Mutating an antibody Fv against a bacterial DUF3718 protein

The surface that the antibody covers on this bacterial DUF3718 domain-containing protein consists mostly of strands, with some loop and helix, and it mixes hydrophobic, polar and charged side chains. Every structure here, and the direction of every change in binding, comes from computation and has not been confirmed by measurement.

The target sequence is: MKVILFLVISGISNGSDEAFNYQLQKEYTDTKECVQASIIMRKVLRAEDNLQARETDVFAHCEISKEGLNAEEYSQESNKIRRLEKFYTTTKW

The starting Fv is: VH: QVQLKQSGPGLVAPSQSLSITCTVSGFYNRPRGVSWVRQPPGKGLEWLGVIWPSGRAYYNSALKSRLTISKDNSKSQVFLKMNSLQSEDTARYYCASSDPRGFYLDYWGQGTSVTVSA VL: DVLMTQSPLSLPVSLGDQASISCRSSQSLQSGNGNNNLEWYLQKPGQSPKLLIYKASNRASGVPNRFSGSGSGTDFTLKISRVEAEDLGVYYCFQSKYARQTFGGGTKLEIK

This is the structural model for those sequences.
């Protein structure tokens, strides 16, 4: 089963005031690994000194691929992600 | 697949508050911002503000004292609240998703007609 | 905030004509990576706006290749090589460089 980590780093550049958004996606075959990676990546990337920016934000979330799943299966797997996120001190998204 | 459906009142008395809900589907918790845009009758589009995936919001400078954009991720809903409505706030109000890669508005709701009248 | 100025305000055409719409911004929309953060939207009568062009020159999914965008910095152009009836409506430019975004005033494309 494919699980996709969506990672977004956004903020406002110092000096120029322009908004920025850097996006990365990574595939996993295991839901737990994806959720653990999302939590780790969020912690690592929230170092504010790295970006020369203000109002920075790091969004990381795992989503089950719909490929090969019906609506019920998709909902059940999505709920598993939500439960794992809460277990590992989940984000508010 | 991506859809934004809006709900809210169509007629509002002067000095009252507007509250519009945008229910999103097809996002499946993907990292998209949601923007609000209004269009007075016979006039152009006016950007009101955006809420980013984190919950951080940015507002039109002229309206920021009267606007609040918030969300409830568990219900896939985004809310627009505007206080102290006057006749010039009569407009069609849209929500739209912001593309995560470039902040542009790729999917739009159907719009909500709001009339502010005595 | 960035001011977005469109011209003309109204553009009457015959079907099959080429159409050209101009948008000028009060500040450069080019970011450090070279992208121009300028979009074009079409709003057909009675409909919600729809994205046509993003980052100045990229067509959105499903948009015919008779639509093309060009320009950089502060000056941008939308061209329609052969206008069809379904192209009628109001065209808006939009800047996405800054968190506080802005629309142009609109250009109405209509049949003579």
């Amino acid at each position: 089963m494919k699980v996709i980590l969506f990672l977004v780093i956004s903020g406002i550049s110092n000096g120029s005031d322009e908004a920025f958004n850097y996006q990365l996606q990574k595939e996993y075959t295991d839901t737990k690994e994806c959720v653990q990676a999302s939590i780790i990546m969020r912690k690592v990337l929230r170092a504010e000194d790295n970006l020369q920016a203000r109002e920075t934000d790091v969004f990381a979330h795992c989503e089950i691929s719909k490929e090969g799943l019906n609506a019920e299966e998709y909902s059940q797997e999505s709920n598993k992600i939500r439960r794992l996120e809460k277990f590992y001190t989940t984000t508010k998204w | 697949q991506v859809q934004l459906k809006q709900s809210g009142p169509g007629l509002v008395a002067p000095s009252q508050s507007l509250s519009i809900t945008c229910t999103v589907s097809g996002f499946y918790n993907r990292p998209r911002g949601v923007s609000w845009v209004r269009q007075p009758p016979g006039k152009g589009l006016e950007w009101l503000g955006v809420i980013w995936p984190s919950g951080r919001a940015y507002y039109n400078s002229a309206l920021k004292s009267r606007l609040t954009i918030s969300k409830d991720n568990s219900k896939s809903q985004v809310f627009l609240k505007m206080n102290s409505l006057q006749s010039e706030d009569t407009a069609r109000y849209y929500c739209a998703s912001s593309d995560p890669r470039g902040f542009y508005l790729d999917y739009w709701g159907q719009g909500t007609s709001v009339t502010v009248s005595a | 905030d960035v001011l977005m100025t469109q011209s003309p305000l109204s553009l009457p055409v015959s079907l099959g004509d080429q159409a050209s719409i101009s948008c000028r911004s009060s500040q450069s929309l080019q970011s450090g990576n070279g992208n121009n953060n300028l979009e074009w939207y079409l709003q057909k009568p009675g409909q919600s706006p729809k994205l046509l062009i993003y980052k100045a020159s990229n067509r959105a999914s499903g948009v015919p290749n008779r639509f093309s965008g060009s320009g950089s910095g502060t000056d941008f152009t939308l061209k329609i090589s052969r206008v069809e009836a379904e192209d009628l409506g109001v065209y808006y430019c939009f800047q996405s460089k800054y968190a506080r975004q802005t629309f142009g005033g609109g250009t109405k494309l209509e049949i003579k």

Antibody residues carry H: or L: for the heavy or light chain, and target residues have no prefix. Numbering is sequential along each chain. Each mutant is made from the incumbent, the best design so far.

What does L:K97F, in CDR-L3, do to the starting design? It is predicted to be deleterious. A flexible cation becomes an aromatic ring, but neither antibody can be placed reliably on the target, so there are no contacts to explain the result.

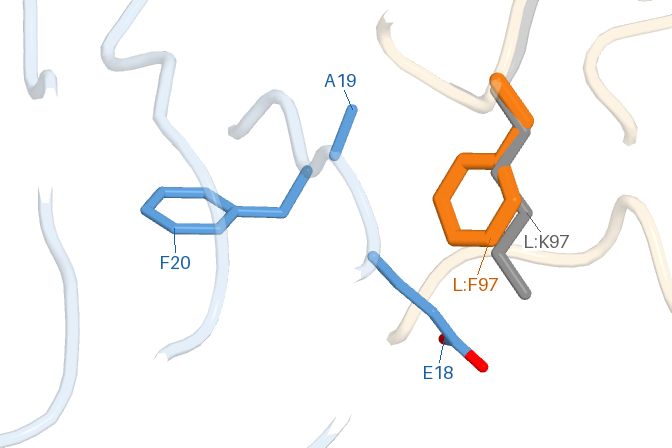
L:K97F near Glu18, Ala19 and Phe20, with the old binder laid onto the new pose, the old side chain gray, the new one orange and target residues blue. Only one of the repeated predictions is pictured each time, with dashes for its possible hydrogen bonds; a bond that most other predictions lack is treated as absent in the text.

How does L:A99M fare in the same loop? It is predicted to be beneficial, and this mutant becomes the incumbent. A defined pose emerges, with L:Met99 resting against Ile12 and making a backbone-to-backbone hydrogen bond with Asp17. Methionine plausibly reaches a hydrophobic surface that alanine is too short to cover.

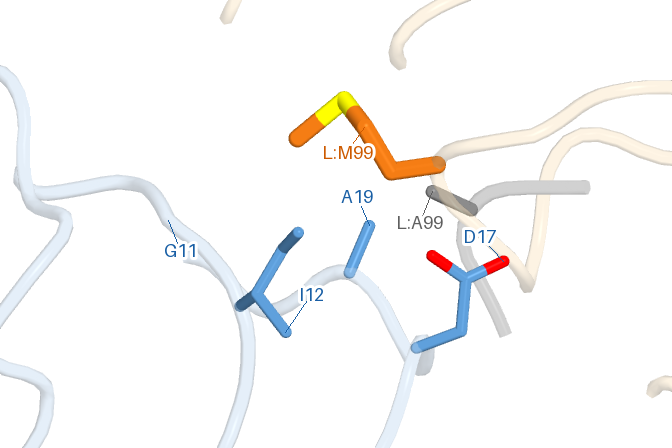
L:A99M with Gly11, Ile12, Asp17 and Ala19.

What does L:K97F do on this background? It is predicted to be severely damaging. In the incumbent, L:Lys97 lies against Glu18 and pairs its backbone with that of Ala19; with phenylalanine, the pose becomes uncertain. An acidic neighbor probably suits lysine better than a bulky ring.

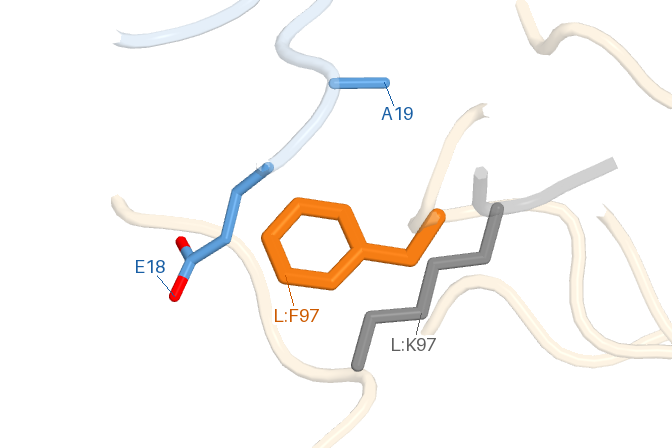
L:K97F beside Glu18 and Ala19.

What follows from H:S54A/G55Y/R56K/F103W? The set is predicted to be strongly advantageous and is carried forward. The pose shifts. Where H:Ser54 offered a hydrogen bond to Asp57, the backbones of H:Ala54, H:Tyr55 and H:Lys56 now all bond to it, and the alanine meets Phe59. In CDR-H3, H:Trp103 keeps the phenylalanine's contacts with Ser10, Ala19 and Asn21 but gives up Phe20. Elsewhere, H:Pro31 gains Phe6 and Val8, while contacts with Trp93 disappear. The backbone grip on Asp57 is an attractive explanation, although no single mutation can be credited.

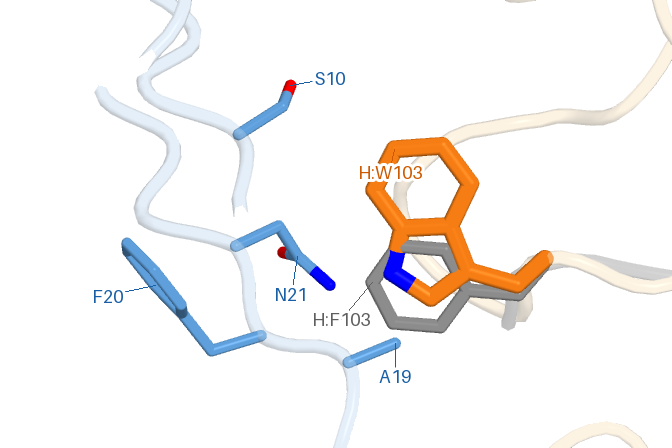
H:F103W with Ser10, Ala19, Phe20 and Asn21, the old binder laid onto the new pose.

How about H:N29K/R30W/P53L/K56N? This mutant is predicted to be highly deleterious, and it has no dependable pose. H:Asn29 and H:Arg30 only graze the target in the incumbent, whereas H:Pro53 sits on Phe59 and H:Lys56 on Asp57. Losing proline's rigidity and a positive charge beside an acid may unsettle CDR-H2, though the CDR-H1 mutations could also contribute.

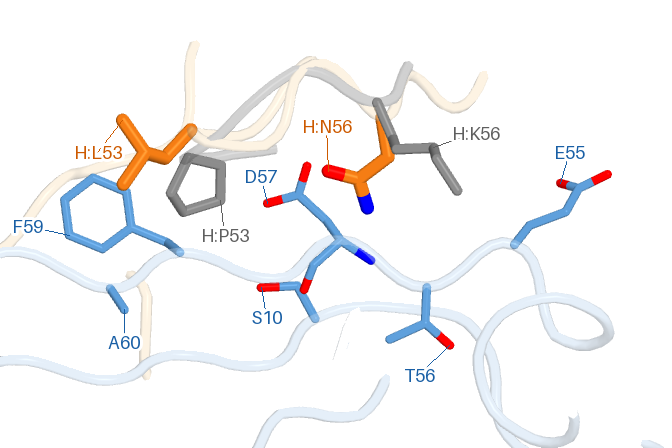
H:P53L/K56N near Glu55, Asp57 and Phe59, laid onto the incumbent's pose.

With CDR-H2 and CDR-H3 remodelled, what is the effect of L:K97F? It is again predicted to be very damaging. The lysine still meets Glu18 and bonds to the Ala19 backbone, and its replacement again leaves the antibody without a clear placement.

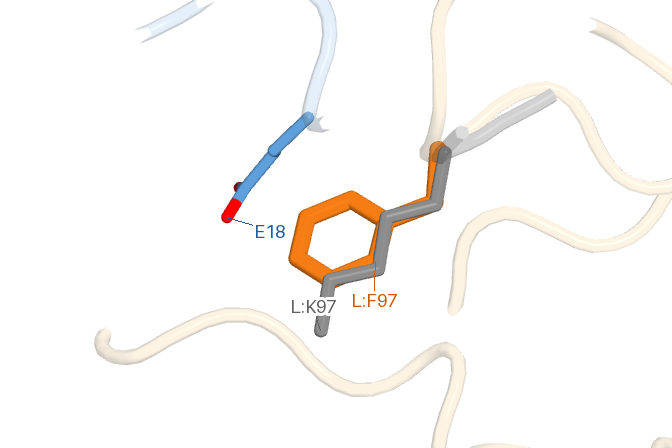
L:K97F beside Glu18, laid onto the incumbent's pose.

What happens with H:P31D/P53D/A54P and L:Y98F? The combination is predicted to be strongly deleterious, with no trustworthy pose. All three replaced heavy-chain residues touch Phe59, and H:Pro31 also covers Phe6 and Val8, a nonpolar patch likely to disfavor aspartate. Proline at H:54 removes a backbone NH that may serve Asp57, while L:Tyr98 loses its hydroxyl beside Asp17 and Glu18. These effects cannot be separated.

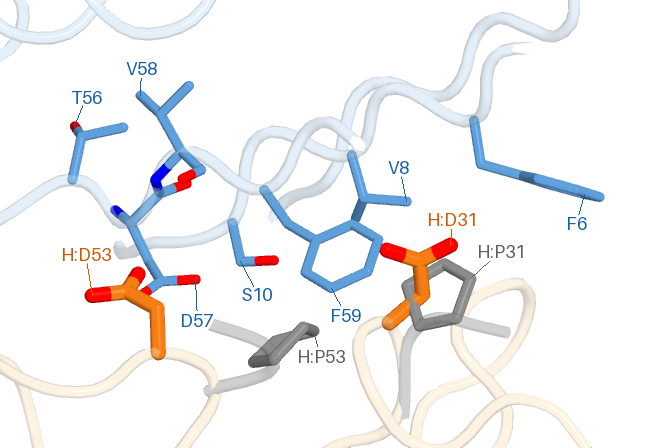
H:P31D/P53D near Phe6, Val8, Asp57 and Phe59, laid onto the incumbent's pose.

Where does H:R30G/P31V/A54T/Y55F lead? It is predicted to be damaging. In a shifted pose, H:Gly30 skims Phe59, and H:Val31 keeps Phe6 and bonds to Gln23 but loses Val8 and Phe59. H:Thr54 lies along Asp57, Val58 and Phe59, yet the backbone bonds from H:54, H:55 and H:56 to Asp57 all vanish. The new packing seems a poor substitute for them.

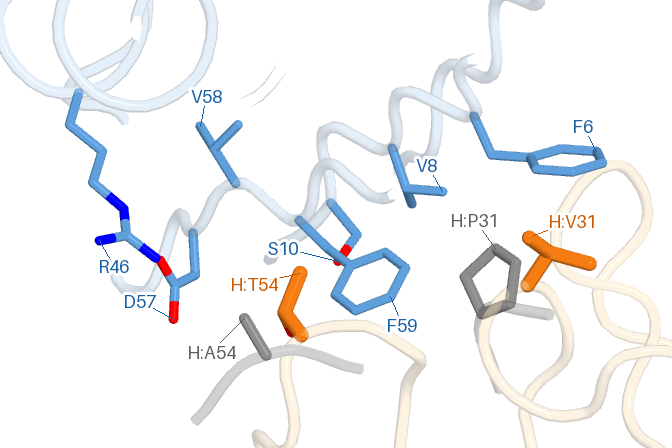
H:P31V/A54T with Phe6, Val8, Asp57, Val58 and Phe59.

What of H:P53F/R101H together with L:K97F/M99H? These are predicted to be severely deleterious. Residues that meet Phe59, Gln23, Glu18 and Ile12 all change at once, and no reliable pose remains. L:K97F is costly enough alone that we learn little about the other three.

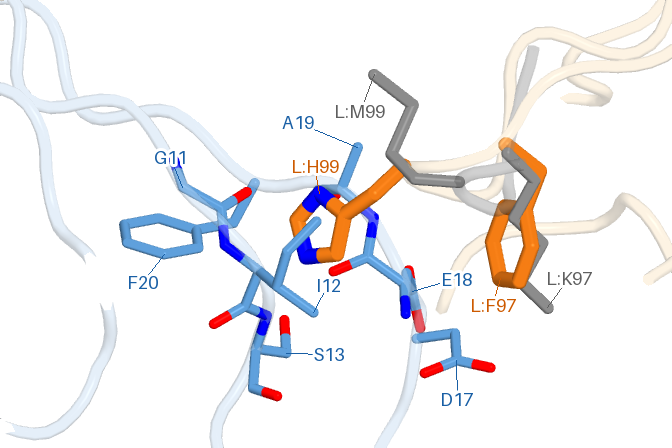
L:K97F/M99H near Ile12, Asp17, Glu18 and Ala19, laid onto the incumbent's pose.

How does H:R101M behave by itself? It is predicted to be highly damaging. H:Arg101, in CDR-H3, leans on Gln23, and with methionine the complex is no longer well defined. Methionine is also long and flexible, which suggests that arginine's charge or polar tip matters, although this contact does not explain so large a loss.

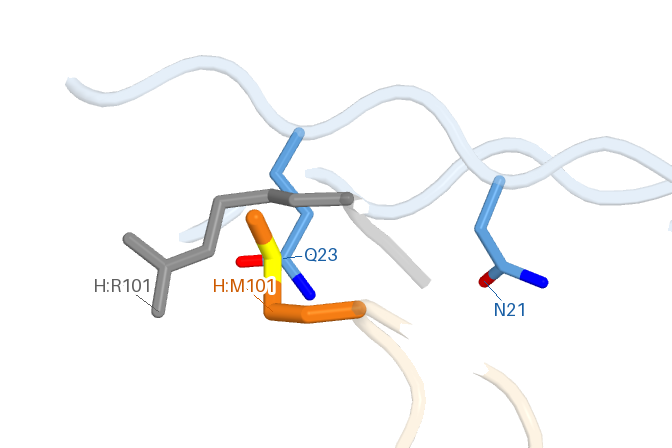
H:R101M beside Asn21 and Gln23.

What do H:Y28I/P31L/Y55F and L:Y98Q bring? They are predicted to be strongly deleterious, leaving the pose unresolved. H:Tyr28 only brushes Glu63 and Lys66 in the incumbent, but H:Pro31 covers the Phe6, Val8 and Phe59 patch, H:Tyr55 bonds to Asp57, and L:Tyr98 lies over Asp17 and Glu18. The harm could arise at any of these sites.

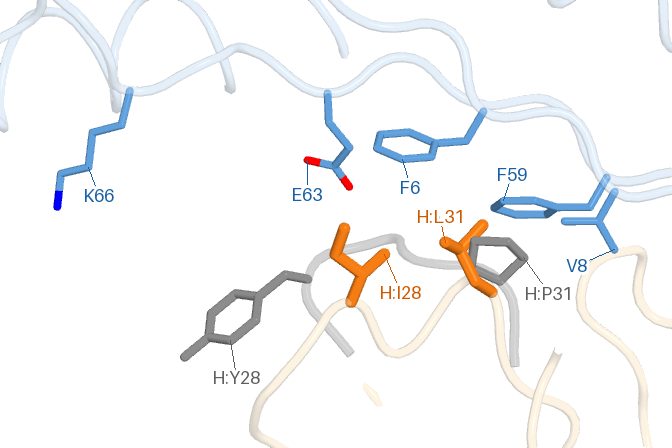
H:Y28I/P31L with Phe6, Val8, Phe59, Glu63 and Lys66.

And what comes of H:N29V/Y55G/Y58H? This mutant is predicted to be highly beneficial and takes over as incumbent. H:His58 trades the tyrosine's contact with Ile12 for packing and a hydrogen bond with Glu55. H:Gly55 keeps the backbone bond to Asp57, so that bond needs no ring. H:Val29 has no lasting contact, yet nearby H:Phe27 gains Lys66 and Tyr74 and H:Tyr28 gains Ile4, as H:Pro31 releases Val8. Both the histidine and a resettled CDR-H1 may contribute.

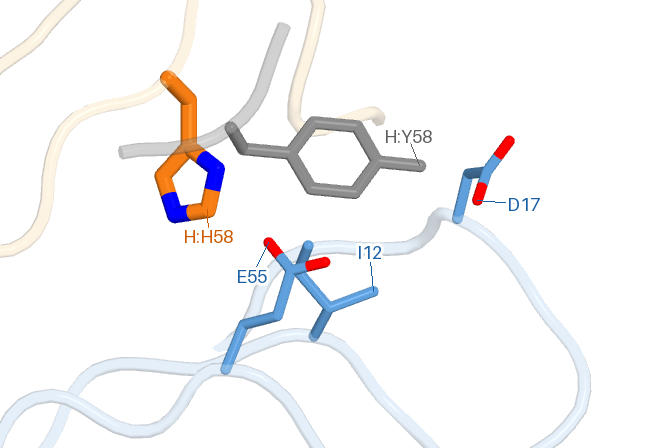
H:Y58H with Ile12, Asp17 and Glu55.

How does H:G26R/Y28V/W52Y/P100A compare? It is predicted to be severely damaging. In the incumbent, H:Tyr28 now nestles among Ile4, Phe6, Glu63, Lys66 and Tyr74; valine holds none of them, and H:Arg26 finds no stable partner. H:Tyr52 keeps Ser10 and Asp57 but loses Gly11, while H:Ala100 keeps Val8 but loses Gln23 and the backbone bond to Asn21. The smaller side chains probably leave the interface underfilled.

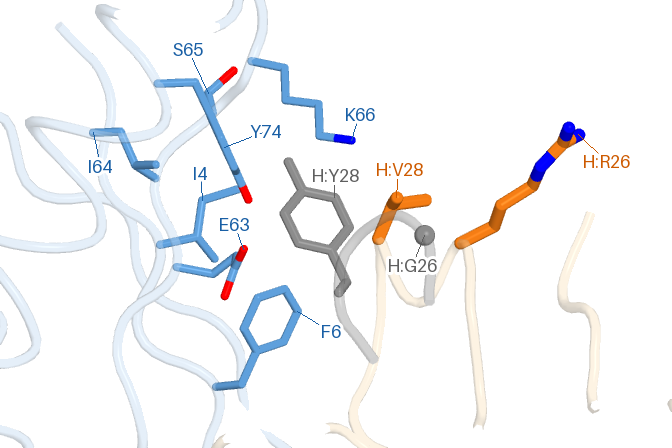
H:G26R/Y28V with Ile4, Phe6, Glu63, Lys66 and Tyr74.

What should we expect from H:P31A/R101N with L:Y98W? The set is predicted to be very deleterious. H:Asn101 and L:Trp98 form hydrogen bonds to the backbones of Gln23 and Ser16, respectively. However, the tryptophan loses Glu18, H:Ala31 gives up Phe6 and Phe59, and H:Phe27 leaves Lys66 and Tyr74. The added bonds apparently do not repay the lost packing.

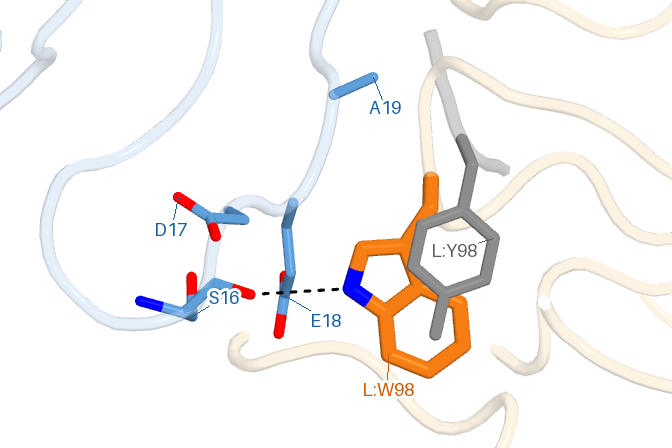
L:Y98W with Ser16, Asp17, Glu18 and Ala19.

What is the result of H:F27Y/P53I/G102N? It is predicted to be strongly damaging. H:Ile53 retains Phe59 and adds Val8 and a backbone bond to Asp57. But H:Tyr27 fails to hold Lys66 and Tyr74, H:Tyr28 loses its hydrogen bonds to both, and H:Asn102 lacks even the glycine's faint contact with Asn21. Disruption of CDR-H1 may outweigh the local gains.

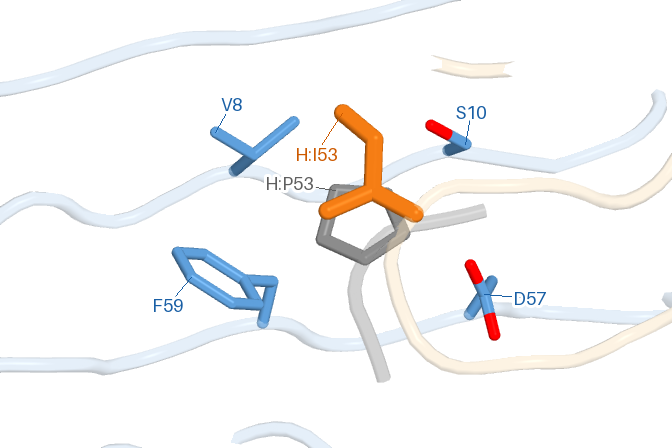
H:P53I with Val8, Ser10, Asp57 and Phe59.

How do H:F27E/W52N and L:K97L turn out? Together they are predicted to be highly deleterious. H:Glu27 bonds to Ser65 and the Lys66 backbone but abandons Tyr74, and H:Tyr28 again loses its bonds to Lys66 and Tyr74. H:Asn52 reaches Asp57 without covering Ser10 and Gly11. L:Leu97 preserves the lysine's contacts, so the two missing aromatic side chains are the likelier cause.

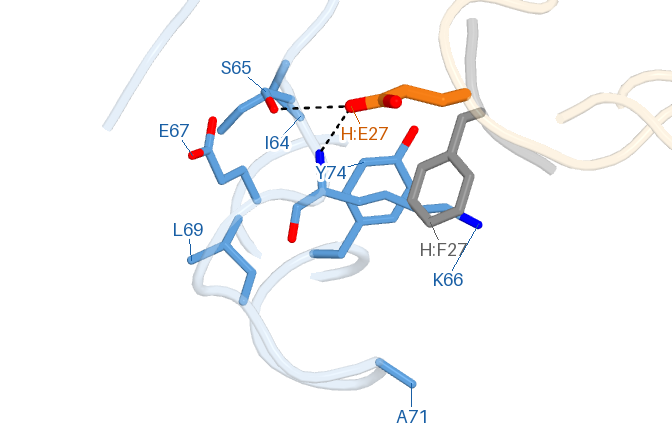
H:F27E with Ser65, Lys66 and Tyr74.

What if H:A54S/K56R/W103F and L:M99A restore four starting residues? The reversion is predicted to be deleterious. H:Arg56 forms a salt bridge with Asp57 and H:Ser54 hydrogen-bonds to it, but these replace backbone bonds, and serine loses Phe59. H:Phe103 exchanges Ser10 for Ala19 and Phe20, while L:Ala99 scarcely reaches Ile12 and loses the Asp17 bond. A new salt bridge seems insufficient to offset these changes.

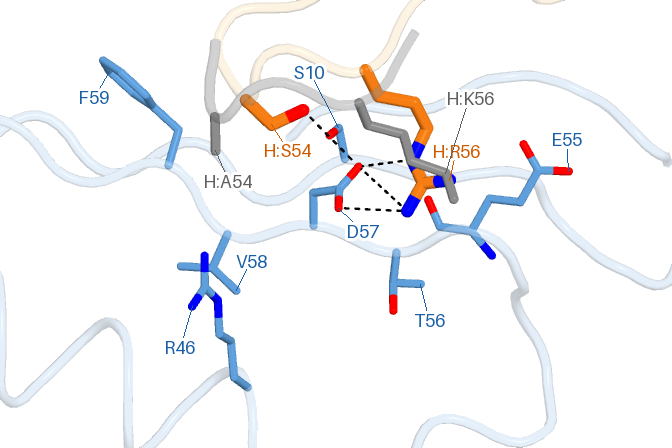
H:A54S/K56R with Glu55, Asp57 and Phe59.

What does H:G26F do in CDR-H1? It is predicted to be damaging. The glycine lightly touches Tyr74, whereas phenylalanine makes no consistent contact. H:Pro31 regains Val8, but H:Tyr28 loses Ile4, Glu63 and its bond to the Lys66 backbone. Glycine may permit the loop shape that seats this tyrosine.

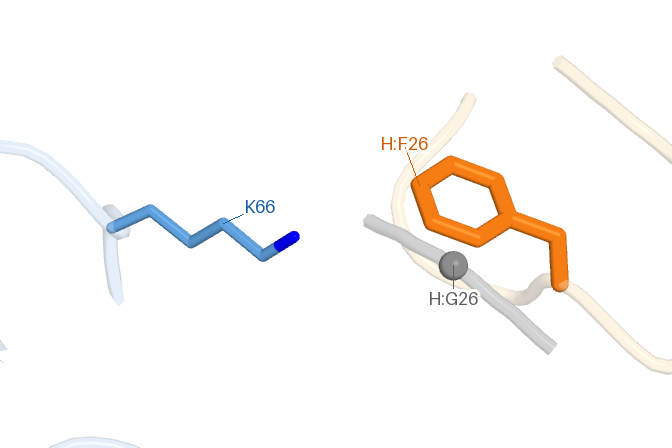
H:G26F near Lys66.

The best design overall carries H:N29V/S54A/R56K/Y58H/F103W and L:A99M, with H:55 back at its original glycine. It has a confidently modelled interface and is predicted to bind far better than the start.

Its sequence is: VH: QVQLKQSGPGLVAPSQSLSITCTVSGFYVRPRGVSWVRQPPGKGLEWLGVIWPAGKAHYNSALKSRLTISKDNSKSQVFLKMNSLQSEDTARYYCASSDPRGWYLDYWGQGTSVTVSA VL: DVLMTQSPLSLPVSLGDQASISCRSSQSLQSGNGNNNLEWYLQKPGQSPKLLIYKASNRASGVPNRFSGSGSGTDFTLKISRVEAEDLGVYYCFQSKYMRQTFGGGTKLEIK

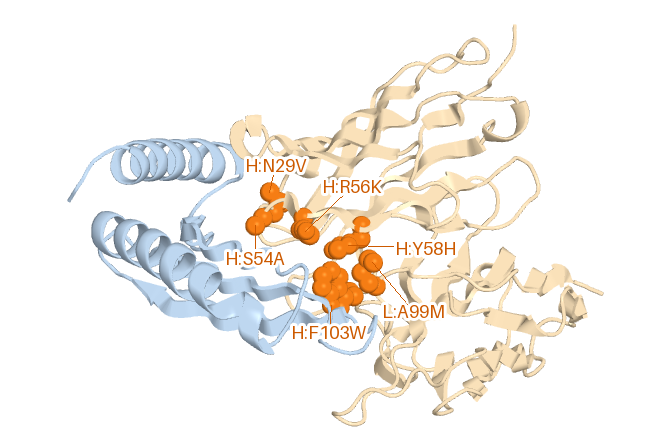
The whole final complex, with the target pale blue, the binder pale orange and side chains that differ from the start as orange spheres.

So what does this target want from a binder? In CDR-H1, the predictions favor aromatic packing: H:Phe27 against Lys66 and Tyr74, and H:Tyr28 reaching from those residues to Ile4 and Phe6, with glycine retained at H:26. H:Pro31 covers Phe6 and Phe59, and H:Arg30 forms salt bridges with Glu63 and Glu85, despite lying near the like charge of Arg82.

In CDR-H2, they favor a backbone that grips Asp57 through H:Ala54, H:Gly55 and H:Lys56, with compact nonpolar residues at H:53 and H:54 against Phe59. The broad ring of H:Trp52 covers Ser10 and Gly11, and H:His58 gives Glu55 a polar partner. CDR-H3 presents H:Pro100, H:Arg101 and H:Trp103 to the strand residues Val8, Ser10, Asn21 and Gln23. CDR-L3 pairs its backbone with Asp17 and Ala19, with L:Lys97 and L:Tyr98 along the acidic loop and the long hydrophobic L:Met99 on Ile12.

The clearest things to avoid, because each is tested alone, are phenylalanine at L:97 or H:26 and methionine at H:101. With less certainty, the predictions also disfavor shrinking the interface aromatics, placing acids against the Phe6 and Phe59 patch, and gaining a new hydrogen bond at the expense of established packing.